# Substitutions in a minibinder against a Puniceicoccales endonuclease domain

The target was a PD(D/E)XK endonuclease domain-containing protein from Puniceicoccales.

Target sequence: MKESMVNLSWENQLACWLQRSGWEVFWPLSDVGQKTDFLISDGKNFYRIQVKALAANSFKTTTPNKWGRQKPKCDYVIVILKGCGQGICFKATDATSLTVNLNTVKGHKFKQTHSEFIKAFNKT

Starting minibinder: MSEERVRELLEGAAAVMVREAPGSSEEEERMFRASLLSVARRHGIRSPDLVNEVYRDFLEALAEARQ

Structure prediction before any mutation:
């Protein structure tokens, strides 16, 4: 299965969970790896969401940020760890990479369910 | 939500799209239009007129941003 198809599947799932929780969702962006994946709003503010679906084959993994040496091109990064049934919500930073360490996680970890995702997202 | 506030929401989303993704494909533009329609419908706006106005202005802004 192509990695881009798996990533798109998780983009759809997370967007659905956000929408079911009262967020407006706009789909301007679907170019995997290049742009913000989708946009959400609470009716007042807009937030750019990037989704990263990663193989969870270790306790630690690192993925590059698309914006690298410049201001973030998204507001939140949502990481899905495909092999372990968990995800992590982070605020975007100007760092050149995002490190996920399940033992010392810096973001908000969640099980891959609607309610657990929304709890983690709301804390972020 | 009032139609005025829905318009502001849609215009806000369009402004973000122009700023962040001016190089979007025609297909991505049509997907964005579908999003605008979906949001308007969720707020009880059945006529496409509001979305058509916002989308027309969006396409004009994209064309200007690409020059």
């Amino acid at each position: 299965m192509k990695e881009s198809m798996v990533n798109l599947s998780w983009e759809n799932q997370l967007a659905c969970w956000l929408q079911r929780s009262g967020w407006e969702v706009f789909w301007p962006l679907s170019d995997v790896g290049q742009k913000t994946d989708f946009l959400i709003s609470d009716g007042k503010n807009f937030y750019r969401i990037q989704v990263k679906a990663l193989a969870a084959n270790s306790f630690k993994t690192t993925t590059p940020n698309k914006w690298g040496r410049q201001k973030p091109k998204c507001d939140y990064v949502i990481v899905i760890l495909k092999g372990c049934g968990q995800g992590i919500c982070f605020k975007a930073t100007d760092a050149t990479s995002l490190t996920v360490n399940l033992n010392t996680v810096k973001g908000h970890k969640f099980k891959q369910t609607h309610s657990e995702f929304i709890k983690a997202f709301n804390k972020t | 939500m009032s139609e005025e506030r829905v318009r502001e929401l849609l215009e806000g989303a369009a402004a973000v799209m122009v700023r962040e993704a001016p190089g979007s494909s025609e297909e991505e533009e049509r997907m964005f239009r579908a999003s605008l329609l979906s949001v308007a419908r969720r707020h009880g706006i059945r006529s496409p007129d509001l979305v058509n106005e916002v989308y027309r202005d969006f396409l004009e802004a994209l064309a200007e941003a690409r020059q």

All structures and binding effects here are model predictions, so experiments might show something different.

## 1. S35A and L36R

The S35A/L36R design was predicted to bind less tightly than the starting binder, which served as the first template. In helix 2, Ser35 and Leu36 had both rested against target Phe26, with Ser35 also hydrogen-bonding to the backbone of target Trp27. The variant could not be placed reliably. Alanine lacks a hydroxyl and arginine brings charge to a hydrophobic contact, so either could have been responsible.

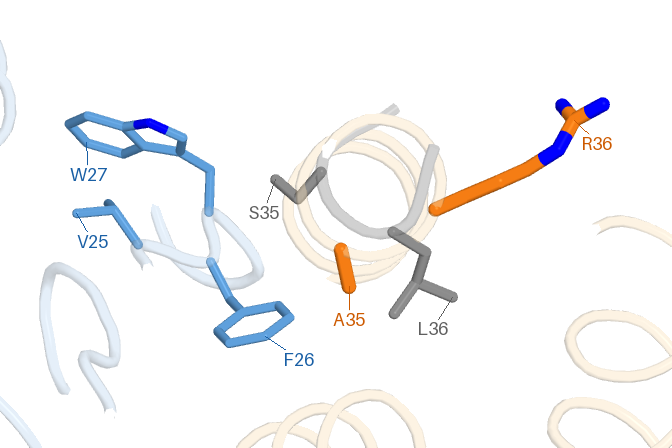
S35A and L36R overlaid on the template's pose near target Val25, Phe26 and Trp27, with old side chains gray, new ones orange and target residues blue. Each close-up shows one of several predicted models, with close polar atoms joined by dashes; the discussion ignores those that don't recur across predictions.

## 2. F32L and H43Q

As a variant of the template, F32L/H43Q was a weaker predicted binder. In helix 2, Phe32 had met target Phe26, while His43 had leaned against target Glu24 and hydrogen-bonded to it. The new binding mode was uncertain. Leucine and glutamine preserve hydrophobicity and hydrogen bonding, respectively, but the shape of one or both lost rings may have mattered.

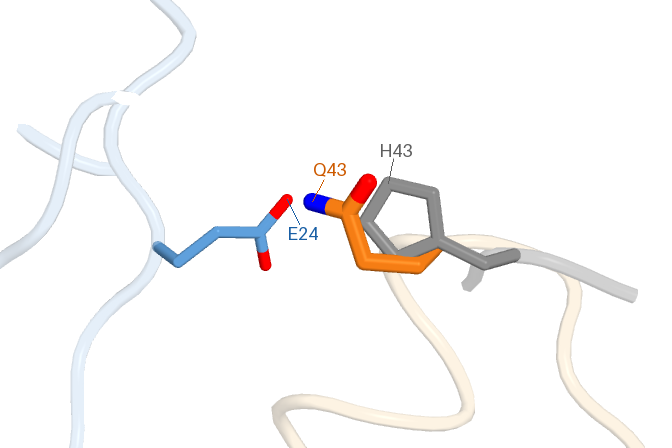
H43Q overlaid on the template's pose beside target Glu24.

## 3. S24A, S25T and E28S

The outcome of S24A, S25T and E28S was a predicted gain in binding, and this design became the template. In the binder's loop, Ala24 brushed target Ser30 where serine had made no lasting contact, and position 25 remained unengaged. In helix 2, Glu28 had grazed target Pro28 and Ser30, and its replacement also grazed target Leu29. Such light contacts explain little, though removing a negative charge near the loop bearing target Asp31 may have helped.

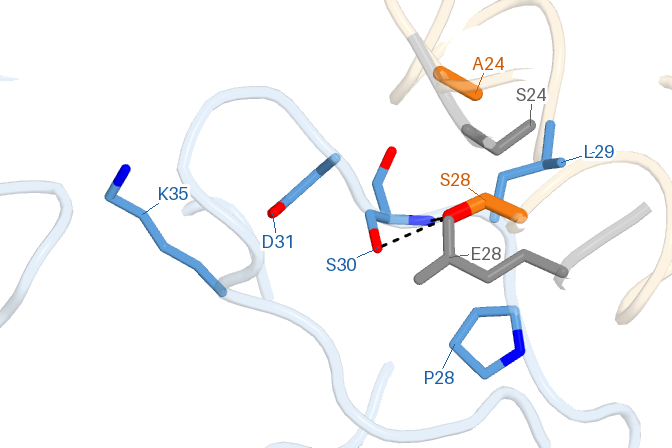
E28S and S24A with target Pro28, Leu29, Ser30, Asp31 and Lys35.

## 4. A13Y, A24E and F32V

Combining A13Y, A24E and F32V brought a large loss of predicted affinity. Binder Ala13, in helix 1, had nestled against target Phe26 and Phe46, binder Phe32 had adjoined that same Phe26, and the loop's Ala24 had skimmed target Ser30. No dependable complex emerged. Tyrosine may have crowded a tight space, while valine may have left a gap and suits helices poorly.

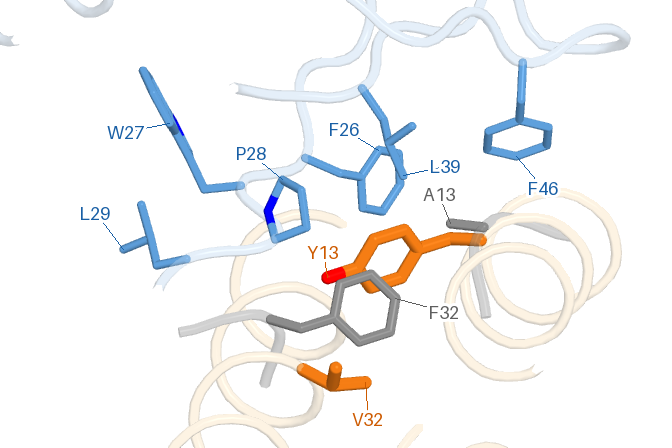
A13Y and F32V with target Phe26, Trp27, Pro28, Leu29, Leu39 and Phe46.

## 5. L9S, S28R and L36Y

The design carrying L9S, S28R and L36Y was expected to bind much less tightly than the template, and its position on the target was unresolved. Leu9 in helix 1 had covered target Glu24, Phe26 and Phe46. In helix 2, Leu36 had met target Phe26 and Ser28 had lightly touched the adjoining target loop. Serine offers little hydrophobic surface, and the bulkier arginine and tyrosine may have been hard to accommodate.

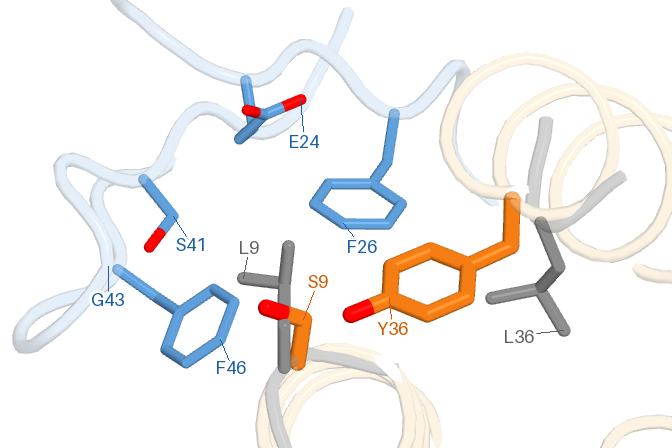
L9S and L36Y overlaid on the template's pose near target Glu24, Phe26, Ser41, Gly43 and Phe46.

## 6. L9V, A21N and G23M

With L9V, A21N and G23M, the design was a much stronger predicted binder and became the template. Val9 kept leucine's contacts with target Phe26 and Phe46 but exchanged target Glu24 for Gly43. In the binder's loop, Asn21 hydrogen-bonded to target Asp31, which alanine had only grazed. Position 23 had no persistent contact before or after.

Elsewhere, binder Val39 now reached target Glu24, and binder Arg42 reached target Gln19. An amide is a good partner for a carboxylate, and the smaller valine may have let the helices settle differently, but the contributions could not be separated.

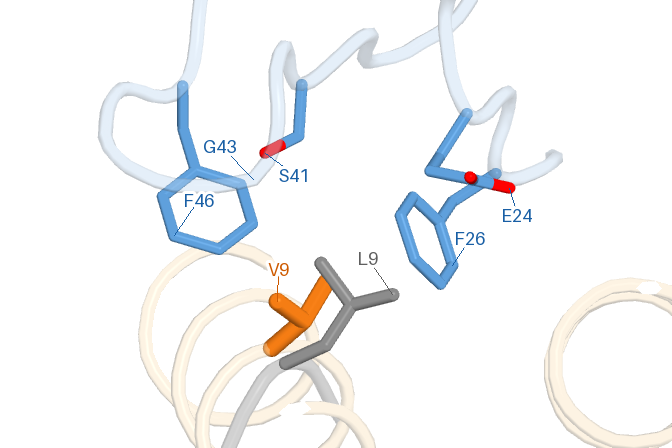
L9V with target Glu24, Phe26, Ser41, Gly43 and Phe46.

## 7. M17R and E20Q

The outcome of M17R and E20Q was a large predicted loss of binding. In helix 1, Met17 had lain against target Pro28 and Leu29, and Glu20 had formed a salt bridge with target Arg48. The variant found no convincing placement. Glutamine lacks the charge for that bridge, and arginine probably suited the nonpolar patch less well than methionine.

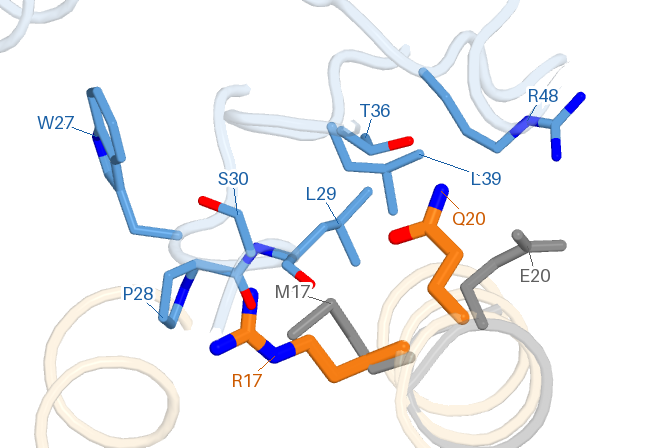
M17R and E20Q overlaid on the template's pose near target Trp27, Pro28, Leu29, Ser30, Thr36, Leu39 and Arg48.

## 8. L10H, A13P and S35D

For L10H, A13P and S35D together, predicted affinity fell sharply. All the original binder residues had contacted target Phe26, with Ala13 also meeting target Phe46 and Ser35 bonding to the target Trp27 backbone. The complex could not be modelled with confidence. Proline may have disrupted helix 1, while histidine and aspartate added polarity around an aromatic ring.

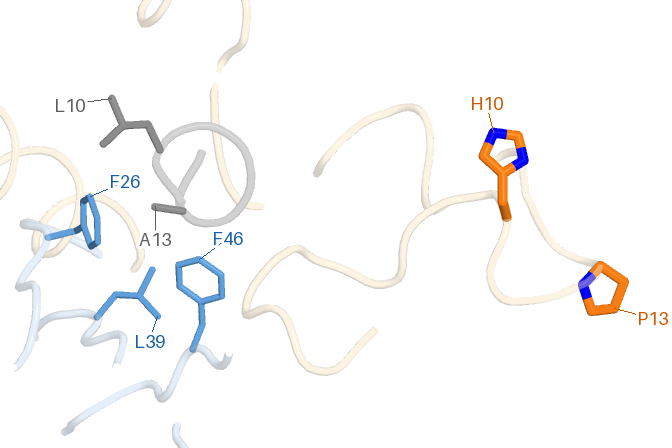
A13P and L10H overlaid on the template's pose near target Phe26, Leu39 and Phe46.

## 9. A13P, A24R and V39F

The A13P/A24R/V39F design was predicted to bind far less tightly than the template and lacked a reliable pose. Binder Ala13 had sat against target Phe26 and Phe46, Ala24 had brushed target Asp31, and Val39 in helix 2 had fitted against target Glu24 and Phe26. Arginine could in principle pair with aspartate, but any benefit may have been outweighed by proline distorting helix 1 or phenylalanine overfilling valine's space.

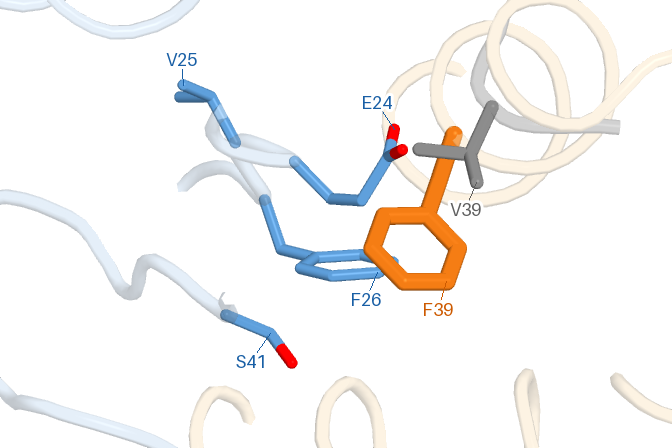
V39F overlaid on the template's pose near target Glu24, Val25, Phe26 and Ser41.

## 10. N21E and M31D

As a variant of the template, N21E/M31D was a much weaker binder in the model, with no trustworthy placement. The loop's Asn21 had hydrogen-bonded to target Asp31, and Met31 in helix 2 had lightly touched target Trp27 and Pro28. Glutamate replaced a hydrogen-bond donor with a charge likely to repel target Asp31, and the binder's new aspartate may have compounded the mismatch.

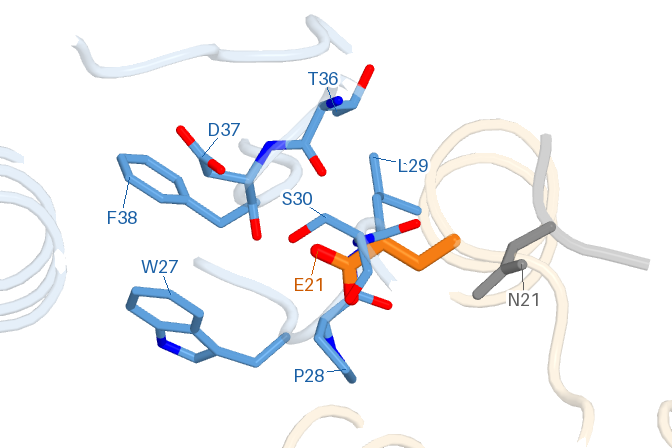
N21E overlaid on the template's pose near target Trp27, Pro28, Leu29, Ser30, Thr36, Asp37 and Phe38.

## 11. E29Q and F58Y

The outcome of E29Q and F58Y was a gain in computed binding, so both were carried into the next template. Neither binder position 29 in helix 2 nor position 58 in helix 3 held a steady contact with the target, before or after. The contacts therefore did not explain the gain, which might have come indirectly from the binder's charge or fold.

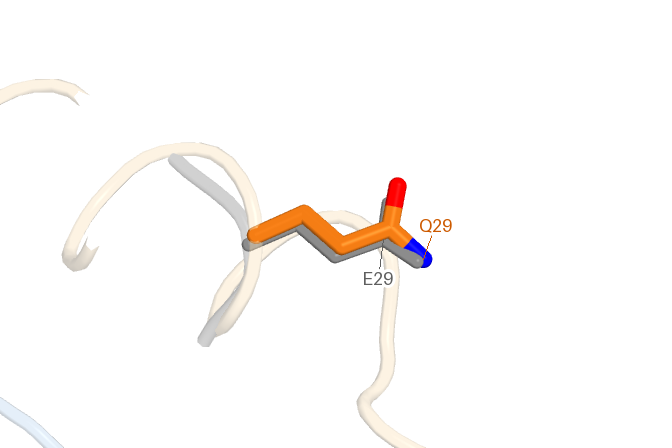
E29Q, with no target residue close enough to be drawn.

## 12. L10V, A13V and T25S

Introducing L10V, A13V and T25S caused a steep drop in predicted affinity and left the binding mode unclear. In the template, Leu10 had touched target Phe26, and Ala13 had touched target Phe26 and Phe46. The loop's Thr25 by now rested against target Asp31 and hydrogen-bonded to it through its own backbone.

Serine could retain a backbone bond, so suspicion fell more on the valines. They favor helices less than the residues they replaced, shortening the reach at position 10 and adding bulk at position 13.

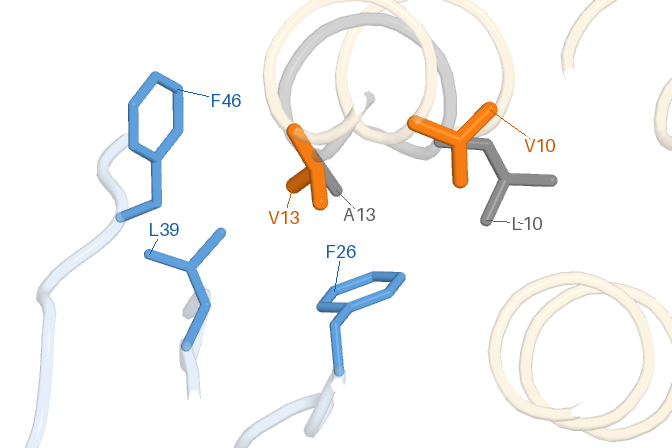
A13V and L10V with target Phe26, Leu39 and Phe46.

## 13. R5F and V9D

The R5F/V9D design was expected to bind far less tightly than the template. In helix 1, Arg5 had hydrogen-bonded to the backbone of target Gly43, and Val9 had contacted target Phe26, Gly43 and Phe46. The binder shifted on the target, and neither new residue kept a stable contact. Phenylalanine's side chain cannot donate that bond, and burying aspartate against aromatic rings would probably be costly.

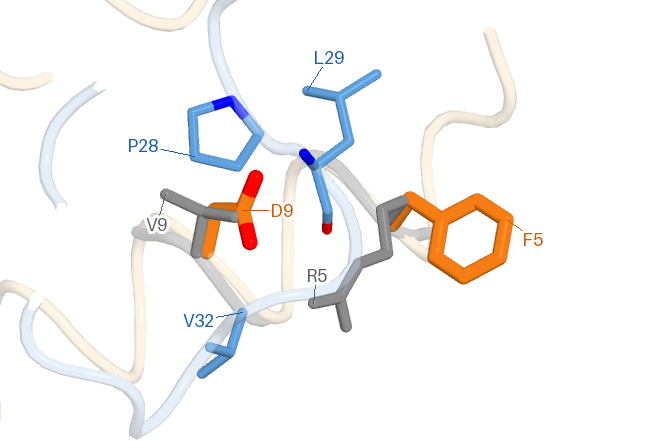
V9D and R5F, with the old binder overlaid on the new pose, near target Pro28, Leu29 and Val32.

## 14. V9F, E20L and S28D

With V9F, E20L and S28D, the design was a far weaker predicted binder whose pose was uncertain. Binder Val9 had fitted among target Phe26, Gly43 and Phe46, and Glu20 had lain along target Leu29 while pairing with target Arg48. Binder Ser28 had by this stage settled against target Pro28 and hydrogen-bonded to target Asp31. Possible causes were crowding by phenylalanine, loss of the salt bridge, and repulsion between the aspartates.

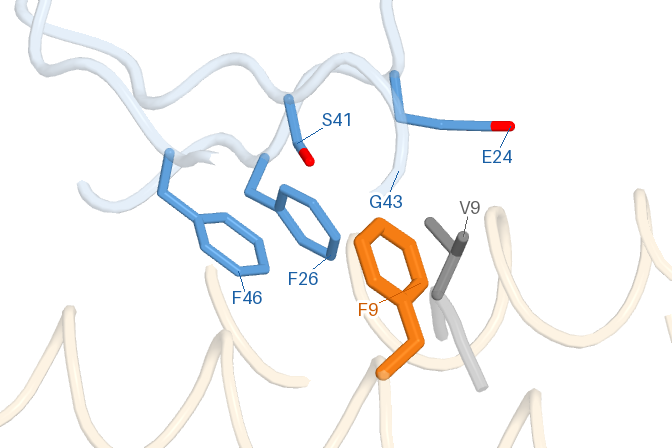
V9F with target Glu24, Phe26, Ser41, Gly43 and Phe46.

## 15. G12E, E20A and H43S

The outcome of G12E, E20A and H43S was a large loss of modelled binding, without a credible complex. Gly12 in helix 1 had just brushed target Phe46, so glutamate may have lacked room or a polar partner. Alanine could not maintain binder Glu20's salt bridge to target Arg48, and serine was probably too short to reproduce binder His43's hydrogen bond to target Glu24.

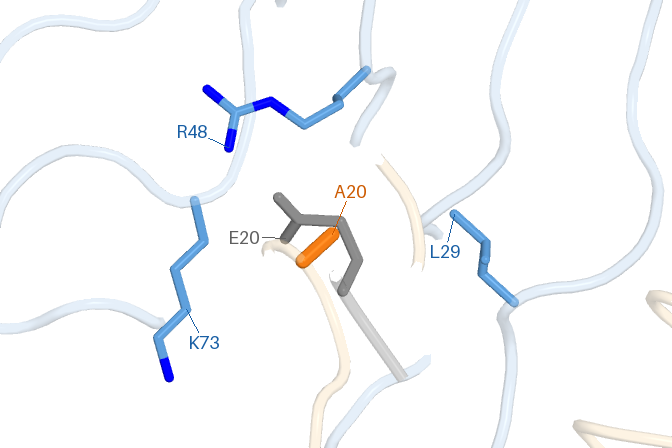
E20A with target Leu29, Arg48 and Lys73.

## 16. A24E and S28K

Pairing A24E with S28K lowered predicted affinity. Binder Lys28 kept serine's contact with target Pro28 and replaced its hydrogen bond to target Asp31 with a salt bridge. Binder position 24 now grazed target Pro28 instead of Asp31.

However, binder Asn21 and Thr25 lost their hydrogen bonds to target Asp31, and binder Met17 lost contact with target Trp27. The long lysine or the acidic glutamate may have displaced the binder's loop, costing more than the new salt bridge returned.

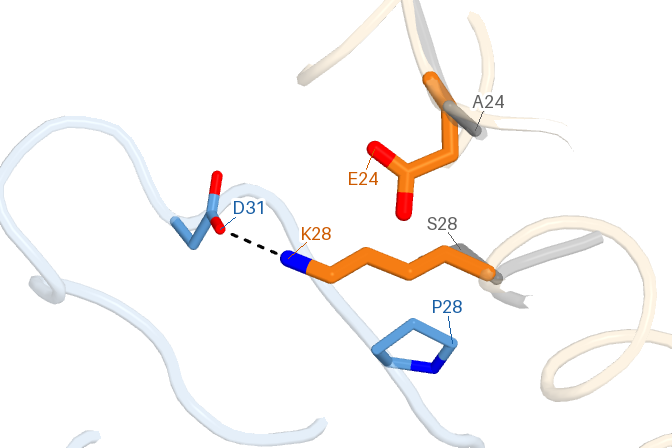
S28K and A24E with target Pro28 and Asp31.

## 17. R5D and E20R

The R5D/E20R design was predicted to bind much less tightly than the template and could not be positioned reliably. Both substitutions reversed a charge in helix 1. Aspartate could not donate binder Arg5's hydrogen bond to the target Gly43 backbone, and arginine at position 20 would likely repel target Arg48, the former salt-bridge partner. Every replacement of Glu20 removed its negative charge and accompanied a large predicted loss, though always alongside other substitutions.

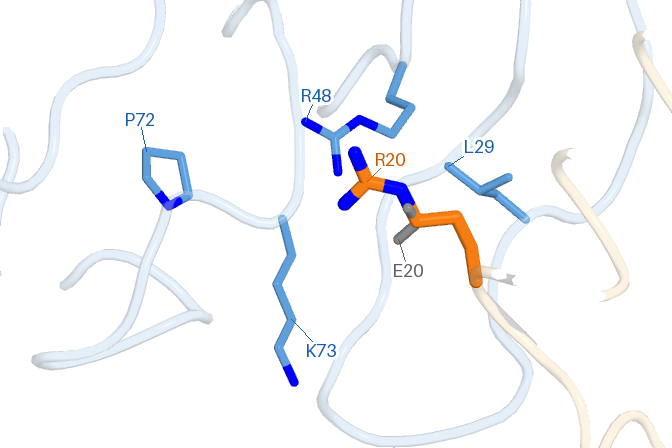
E20R overlaid on the template's pose near target Leu29, Arg48, Pro72 and Lys73.

## The final design and what the predictions favor

Design 11 was the best overall, with a confidently modelled interface and much stronger predicted binding than the starting binder. It carried L9V, A21N, G23M, S24A, S25T, E28S, E29Q and F58Y.

Final sequence: MSEERVREVLEGAAAVMVRENPMATEESQRMFRASLLSVARRHGIRSPDLVNEVYRDYLEALAEARQ

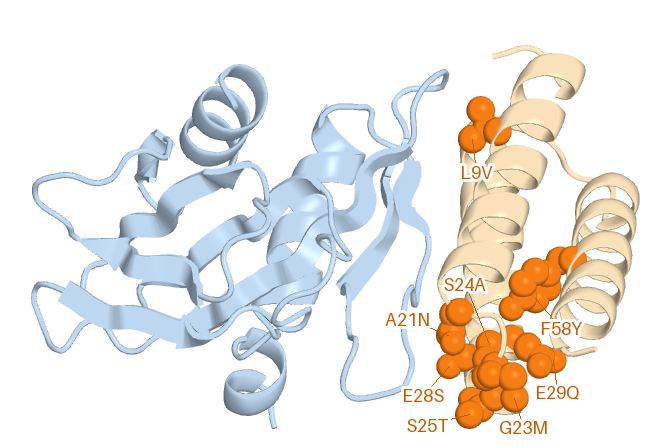
The final complex, with the target pale blue, the binder pale orange and side chains that differ from the start shown as orange spheres.

No substitution was tested alone, so these preferences are inferences. The predictions favored a close hydrophobic fit around target Phe26 and Phe46, supplied by binder Val9, Leu10, Ala13, Val16, Phe32, Leu36 and Val39. Position 9 suited a medium aliphatic side chain and position 13 a small one. Binder Met17 and Met31 extended this surface to target Pro28.

Around that center, the predictions favored an acid at binder position 20 for target Arg48, and donors at positions 5 and 35 for the backbones of target Gly43 and Trp27. Binder Arg42 and His43 complemented target Glu24. Target Asp31 appeared best served by neutral hydrogen bonds from binder Asn21, Ser28 and the Thr25 backbone.

The predictions argued against charge or extra bulk in the hydrophobic center, proline in helix 1, acids facing target Asp31, and loss of the binder's negative charge opposite target Arg48.